# A nanobody against a DUF721 domain-containing protein

The starting design is a nanobody that sits against a mostly helical surface of its target, a DUF721 domain-containing protein from Schleiferiaceae. All structures and outcomes here are computational predictions, and none comes from an assay.

Target sequence: MKRKNELSLGEVLQLLKKKYGWGDKMMEVAAKNAWYRILGPVAQNHTINISYERQTLTIHLNSSVLREELWMYKEKLIKAINEEIGQEEIVVKNIVLL

Starting design: QVQLQESGGGLVQAGGSLRLSCAASGISITMNDLAWYRQTPGKQRERIAIIDIDGNADYVDSVKGRFTISRDDAKNTMYLQMNSLIPEDTAVYYCNLESVFPRFPEEFWGRGTQVTVSS

Modelled complex:
Amino acid sequence: MKRKNELSLGEVLQLLKKKYGWGDKMMEVAAKNAWYRILGPVAQNHTINISYERQTLTIHLNSSVLREELWMYKEKLIKAINEEIGQEEIVVKNIVLL
Amino acid sequence: QVQLQESGGGLVQAGGSLRLSCAASGISITMNDLAWYRQTPGKQRERIAIIDIDGNADYVDSVKGRFTISRDDAKNTMYLQMNSLIPEDTAVYYCNLESVFPRFPEEFWGRGTQVTVSS
């Protein structure tokens, strides 16, 4: 008879991810980190703030010209962000540029 | 901190092949056009190959058909396969990342790797 009841912290986290998915905070942190990693200094220099809610990443930018250029790449940005995050589930479905 | 690290250079006999790699850290290559440049002493650095974010590649005539640029965004790495090398290919080869955003030009360079093609 196997003893039941002891999981490592890593195993508990994997079970929680499977049962509930990532929590909103985990998804938010991952999406924000991906934004900065994808765009590097462009994001560092021009991002006023970022928020994440209901799989939508909302970025407030300090440049209307950058907003227009990024809008032309919206679908590629979404794809690149999700690939950078590396989860099987889609974390970001939409980007709003303000 | 953005860094580009070239590898795969060295000495090779004419007719031989080399594969150069450029591994990026501190930035994802996904939203950058990627290029290889080369420079011989006393001359300006020239772009010899470029690959855009959609995977479309272009080459200068002197390497077309012999060199192949590629990107592996999942590994954050780009490559230059160099076939049918001739002594005129002897140069320092540099990898380059260019922002796709024309109004926000950012450019990153590697330190270069020497390729020497002997007769």

Residues are numbered sequentially along each chain, not by an antibody scheme. In the binder's CDR1, I27 rests on target G40, S28 makes a backbone hydrogen bond with target R37, and M31 lies against target I38, Y73 and L77. In CDR2, I53 touches target Y73 and K76, while D54 forms a salt bridge with that lysine.

CDR3 places V100 on target Y73 and F101 among target L39, E69, L70 and Y73. Further along, R103 and F104 cover the area around target V65 and E69, and E106 and F108 meet target P41.

Each step mutates the running best, initially this design, and is compared with it.

## Contacts across the CDR loops

Step 1. Weaker or stronger: the binder with T30I and D54T?

Prediction: Much weaker. In CDR1, I30 settles on target A80, which threonine only grazed. In CDR2, however, neutral T54 cannot keep the salt bridge to target K76. The lost charge pair plausibly outweighs the new packing, though the two mutations are not separated.

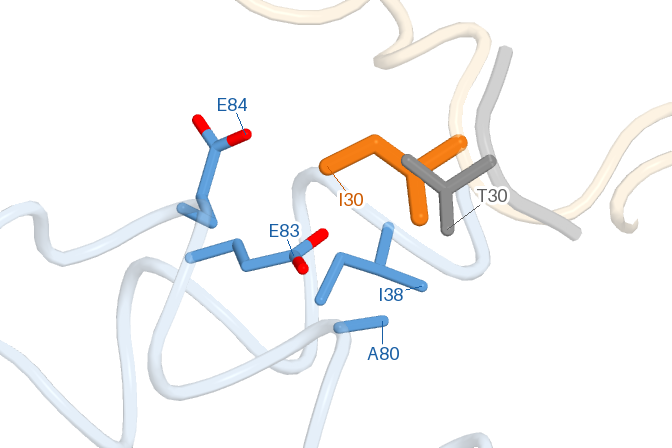
T30I near target I38, A80, E83 and E84, with the old side chain gray, the new one orange and target residues blue. In every panel, a dashed line is a polar contact in that particular model; the text counts only contacts that most of the models share.

Step 2. Are V100S, F104L and E106I likely to hurt the interaction with the target?

Prediction: Yes, they likely hurt it badly. The model cannot place this variant reliably. The original CDR3 residues covered target Y73, the H46/V65/L66 patch and P41. Serine offers less nonpolar surface than valine, and leucine lacks a ring, but no single cause can be identified.

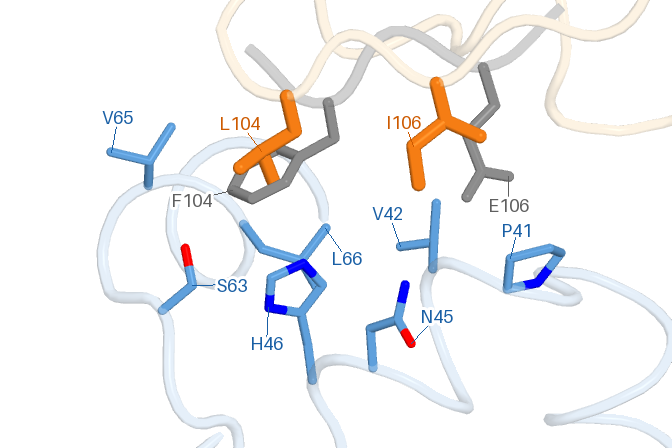
F104L and E106I beside target P41, H46, V65 and L66.

Step 3. Does the variant with F101Y and R103Y hold on to the target more tightly?

Prediction: Seemingly not; its modelled grip loosens. Y101 keeps the same neighbors, but brings a hydroxyl into largely nonpolar surroundings. Y103 still lies on target V65 and E69, yet loses the backbone hydrogen bond to E69 and the positive charge that suits it. Either could matter, and the starting design remains the running best.

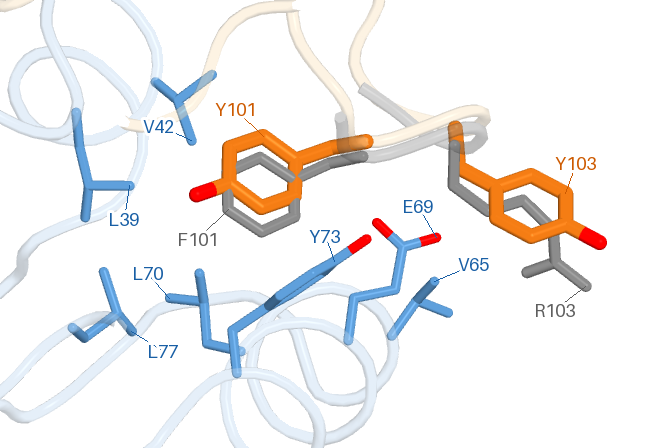
F101Y and R103Y among target L39, V65, E69, L70 and Y73.

## Binder positions 30 and 104 and the target helices

Step 4. Where does the variant with T30R and D33L land relative to the running best?

Prediction: Above it. Where T30 hardly reached the target, R30 stretches over target A80, forms salt bridges with E83 and E84, and hydrogen-bonds to the E83 backbone. Binder S28 also gains a hydrogen bond to target E84. A long, positive side chain suits this acidic spot. Position 33 makes no lasting contact before or after, though an indirect contribution is possible. Both mutations are carried forward.

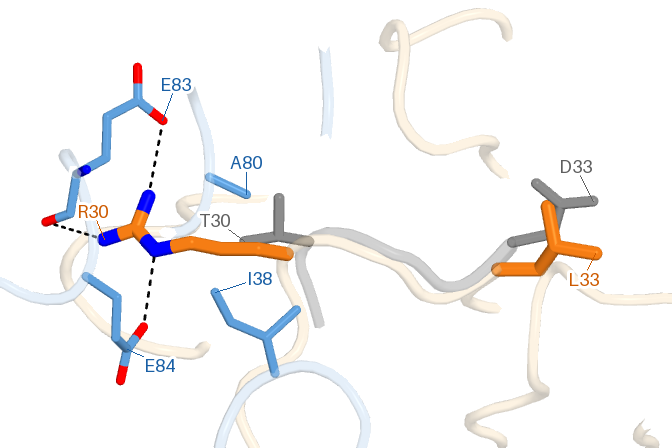
T30R and D33L with target I38, A80, E83 and E84.

Step 5. Does F104Y compromise recognition of the target?

Prediction: Yes, the model has recognition compromised. Y104 keeps target H46, V65 and L66 and adds a hydrogen bond to S63, but leaves E69. Binder E106 also comes off target P41. The new bond apparently does not repay the altered packing.

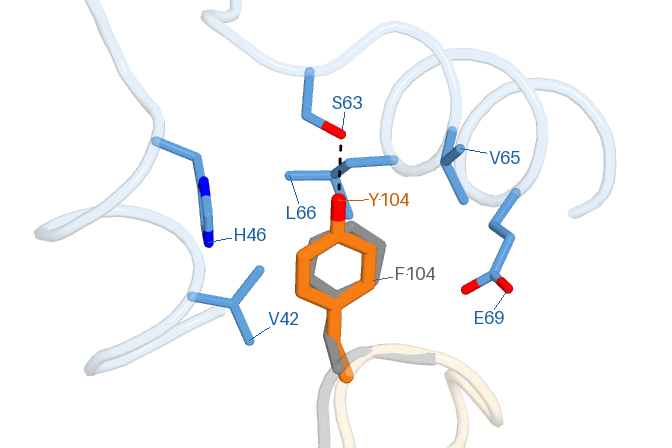
F104Y with target H46, S63, V65, L66 and E69.

Step 6. Weaker or stronger: the binder with R30S, G55R and R103G?

Prediction: Weaker. S30 is too short and neutral to pair with target E83 and E84. G103 gives up packing on target V65 and the salt bridge that R103 makes with E69 in the running best, leaving a backbone hydrogen bond. R55 in CDR2 finds no stable partner, suggesting that positive charge helps only where it meets an acid.

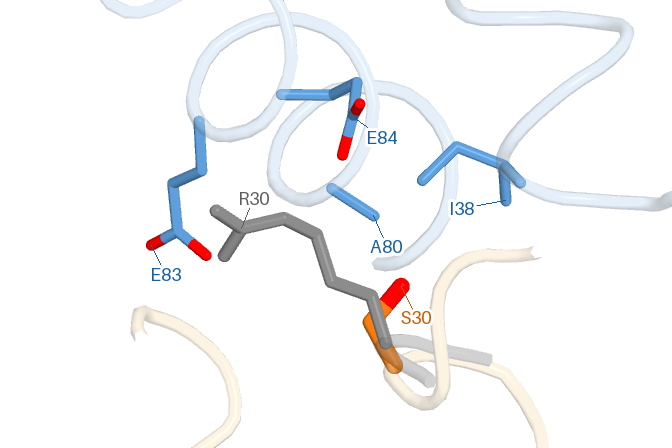
R30S near target I38, A80, E83 and E84.

Step 7. Are R30I and D54P likely to hurt the interaction?

Prediction: Yes, probably severely. No dependable binding arrangement emerges. The mutations remove the side chains that pair with target E83, E84 and K76, and proline may also distort CDR2. The running best is still the step 4 design.

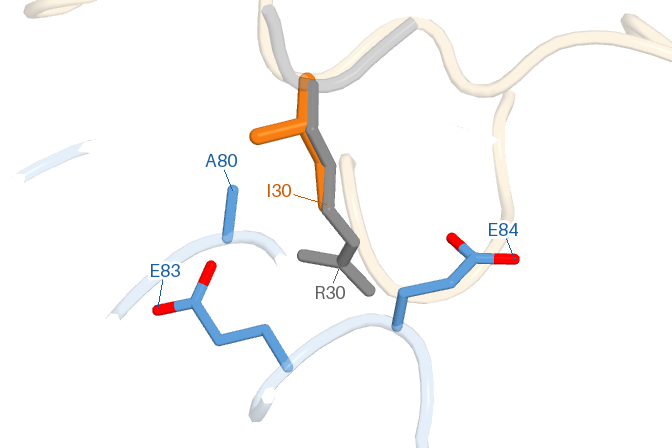
R30I beside target A80, E83 and E84.

## Around target Y73 and the I38 to V42 stretch

Step 8. Does the I53N variant hold on to the target more tightly?

Prediction: Seemingly not; its modelled grip loosens sharply. I53 lies against the ring of target Y73, whereas polar N53 leaves it and only brushes K76. Since this mutation comes alone, it is good evidence that this CDR2 position favors a hydrophobic side chain.

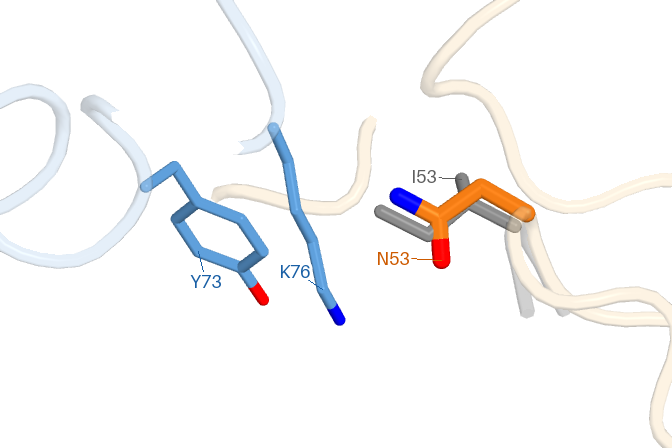
I53N beside target Y73 and K76.

Step 9. Where does the variant with G26Y, D54Q and S99W land relative to the running best?

Prediction: Below it. The large W99 in CDR3 reaches target L39 and V42, while Y26 in CDR1 stays clear of the target. Q54 cannot form the salt bridge to target K76, and binder M31, F104 and E106 each lose some packing. The added hydrophobic contact seems insufficient to cover these losses.

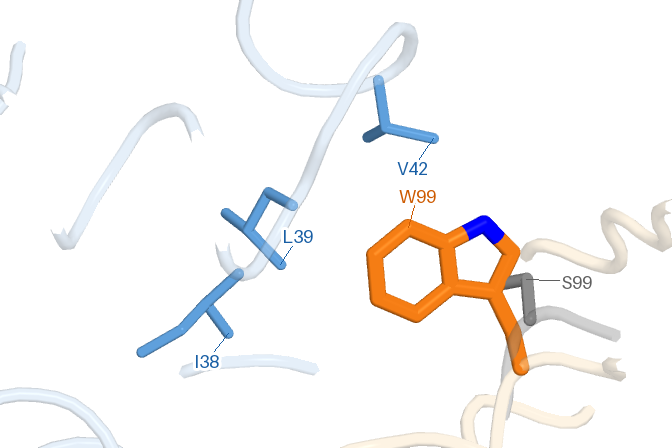
S99W near target I38, L39 and V42.

Step 10. Does N32Y compromise recognition of the target?

Prediction: No, computed recognition improves. N32 in CDR1 only skims target I38, while the larger Y32 extends lightly along I38, L39, G40 and P41. Binder I53 also regains contact with target K76. The ring may fill space at the interface edge, but such faint contacts do not fully explain the gain. N32Y joins the running best.

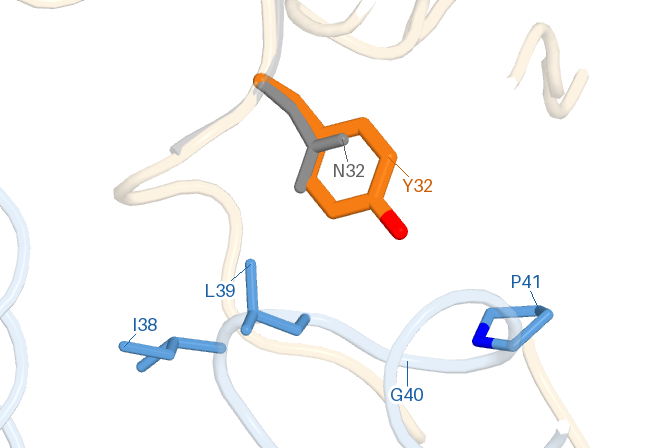
N32Y along target I38, L39, G40 and P41.

Step 11. Weaker or stronger: the binder with F108R?

Prediction: Much weaker. F108 rests on target P41, and R108 scarcely reaches it. Binder R30 also loses its hydrogen bond to the target E83 backbone. Aromatic rings stack well against proline, so a flexible, charged side chain is probably a poor substitute here.

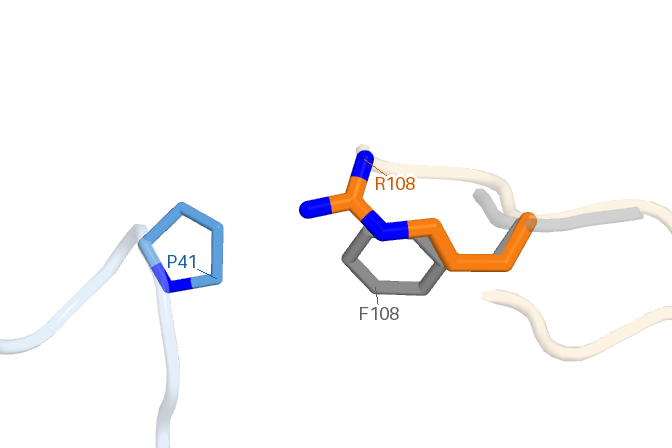
F108R beside target P41.

## The hydrophobic center and its neighbors

Step 12. Are M31F, Y32L and P102N likely to hurt the interaction?

Prediction: Yes, they likely do. F31 picks up target L39 and K76 but loses A80, and L32 gives up the light contacts of tyrosine. N102 adds a backbone hydrogen bond to target E69, while binder F104 loses its packing there. The loops seem to fit less well overall, with no one mutation clearly responsible.

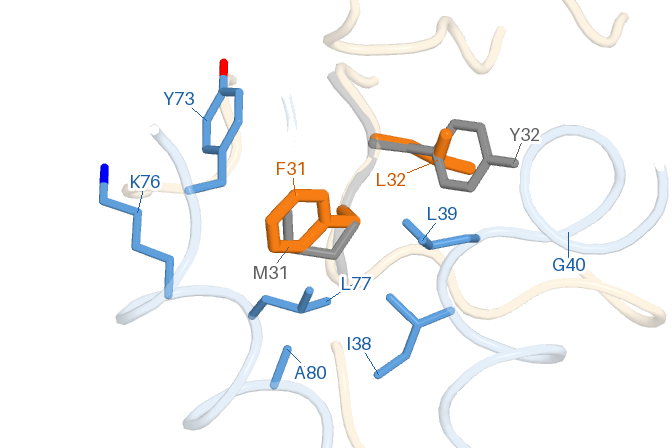
M31F and Y32L near target I38, L39, Y73, K76, L77 and A80.

Step 13. Does the variant with I53L, S99T and V100P hold on to the target more tightly?

Prediction: Seemingly yes, in the model. L53 keeps the hydrophobic contact with target Y73 and K76, and T99 just reaches V42. P100 stays on target Y73 and adds a backbone hydrogen bond to it, while binder M31 extends to target L39 and K76. Proline may hold CDR3 in a suitable shape, but the credit belongs to the group. All three mutations are carried forward.

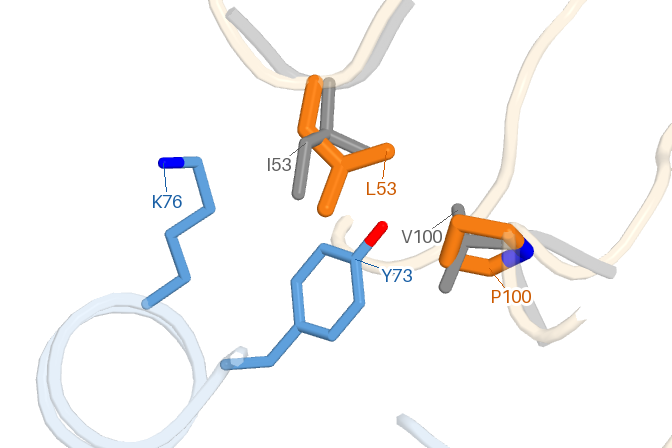
I53L and V100P beside target Y73 and K76.

Step 14. Where does the variant with M31F and R103G land relative to the running best?

Prediction: Below it. F31 touches the same target residues as methionine, but binder L53 comes off target Y73 and K76, perhaps displaced by the rigid ring. G103 forfeits packing on target V65 and the salt bridges R103 now makes with E68 and E69. Either mutation could account for the decline.

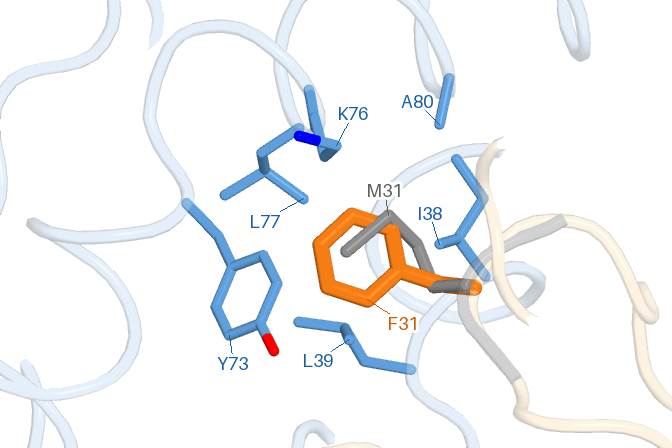
M31F among target I38, L39, Y73, K76, L77 and A80.

Step 15. Does F104W compromise recognition of the target?

Prediction: Yes, computed recognition suffers. W104 keeps target H46 and L66 and reaches S63, but loses V65 and E69. Tyrosine also traded E69 for S63, which suggests that this site fits phenylalanine better than a larger aromatic side chain.

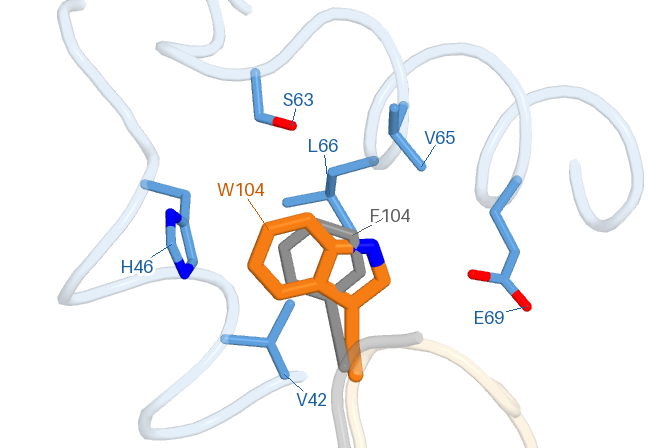
F104W with target H46, S63, V65, L66 and E69.

## CDR1 and CDR3 near target R37 to P41

Step 16. Weaker or stronger: the binder with M31A, Y32K and P102A?

Prediction: Much weaker. The variant has no trustworthy placement on the target. A31 is too small to span target I38, L39, Y73 and L77 as methionine does, which is a plausible cause. K32 also puts a charge by a nonpolar stretch, and A102 may loosen CDR3.

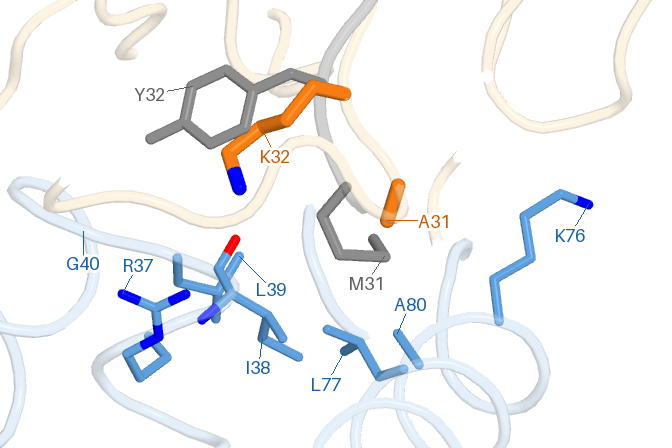
M31A and Y32K, laid onto the earlier design's pose, near target I38, L39, G40 and L77.

Step 17. Are S28W, L53I and D54Y likely to hurt the interaction?

Prediction: Yes, they likely hurt it greatly. W28 still touches target R37 and I38, but loses the hydrogen bonds to the R37 backbone and to E84. Binder R30 loses its salt bridge to target E84, and Y54 cannot keep the one to K76. I53 has the same partners as leucine, so the lost polar contacts are the likelier explanation.

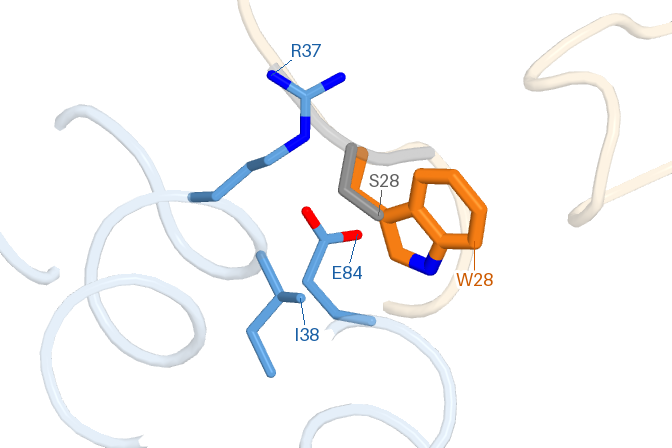
S28W beside target R37, I38 and E84.

Step 18. Does the variant with G26R, P100L and E106N hold on to the target more tightly?

Prediction: Seemingly not; its modelled grip loosens greatly. R26 only grazes target R37, as glycine did, and N106 stays on P41. L100 still touches target Y73 but loses the backbone hydrogen bond, and binder L53 comes away from target Y73 and K76. This fits a structural role for P100, although the other mutations may contribute.

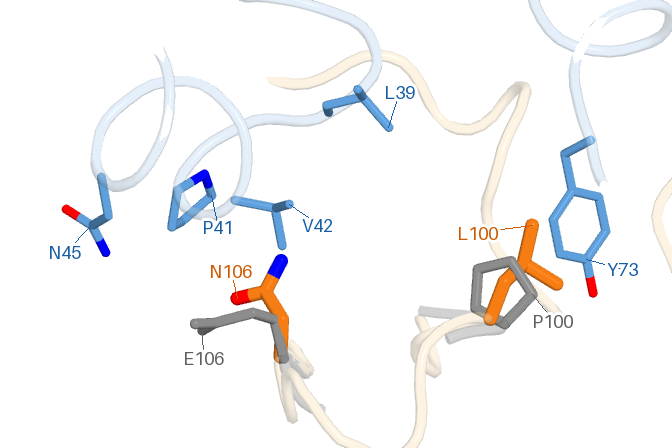
E106N and P100L near target L39, P41, V42, N45 and Y73.

## What this target wants from a binder

The best design overall comes from step 13 and carries T30R, N32Y, D33L, I53L, S99T and V100P. It is predicted to bind far better than the start, with a confidently modelled interface.

Final design: QVQLQESGGGLVQAGGSLRLSCAASGISIRMYLLAWYRQTPGKQRERIAIIDLDGNADYVDSVKGRFTISRDDAKNTMYLQMNSLIPEDTAVYYCNLETPFPRFPEEFWGRGTQVTVSS

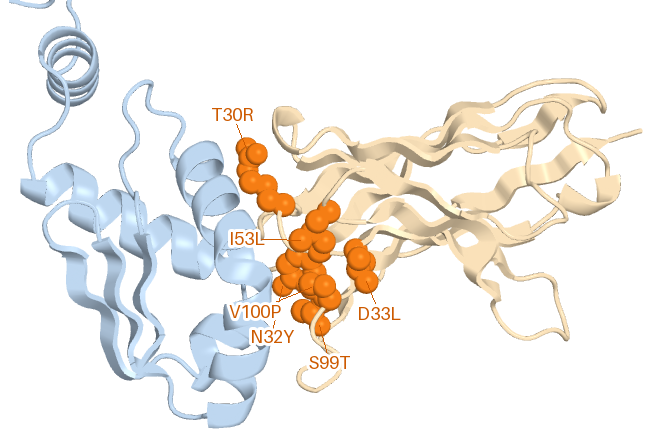
The whole final complex, with the target pale blue, the binder pale orange and side chains that differ from the start as orange spheres.

The predictions favor a hydrophobic center around target I38, L39, Y73 and L77. The binder supplies it with a flexible methionine at 31, leucine or isoleucine at 53, proline at 100 and phenylalanine at 101. Phenylalanine also suits position 104, on target H46, V65 and L66, and position 108, on target P41. Tyrosine is favored over asparagine at 32.

Around that center, the predictions favor matched charges: binder R30 with target E83 and E84, binder D54 with target K76, and binder R103 with target E68 and E69. A small serine at 28 allows hydrogen bonds to target R37 and E84. These preferences are less certain, because those positions change only alongside others.

The clearest things to avoid, in these predictions, are asparagine at 53, arginine at 108 and a larger aromatic side chain at 104. Giving up a salt bridge for extra packing elsewhere is also disfavored.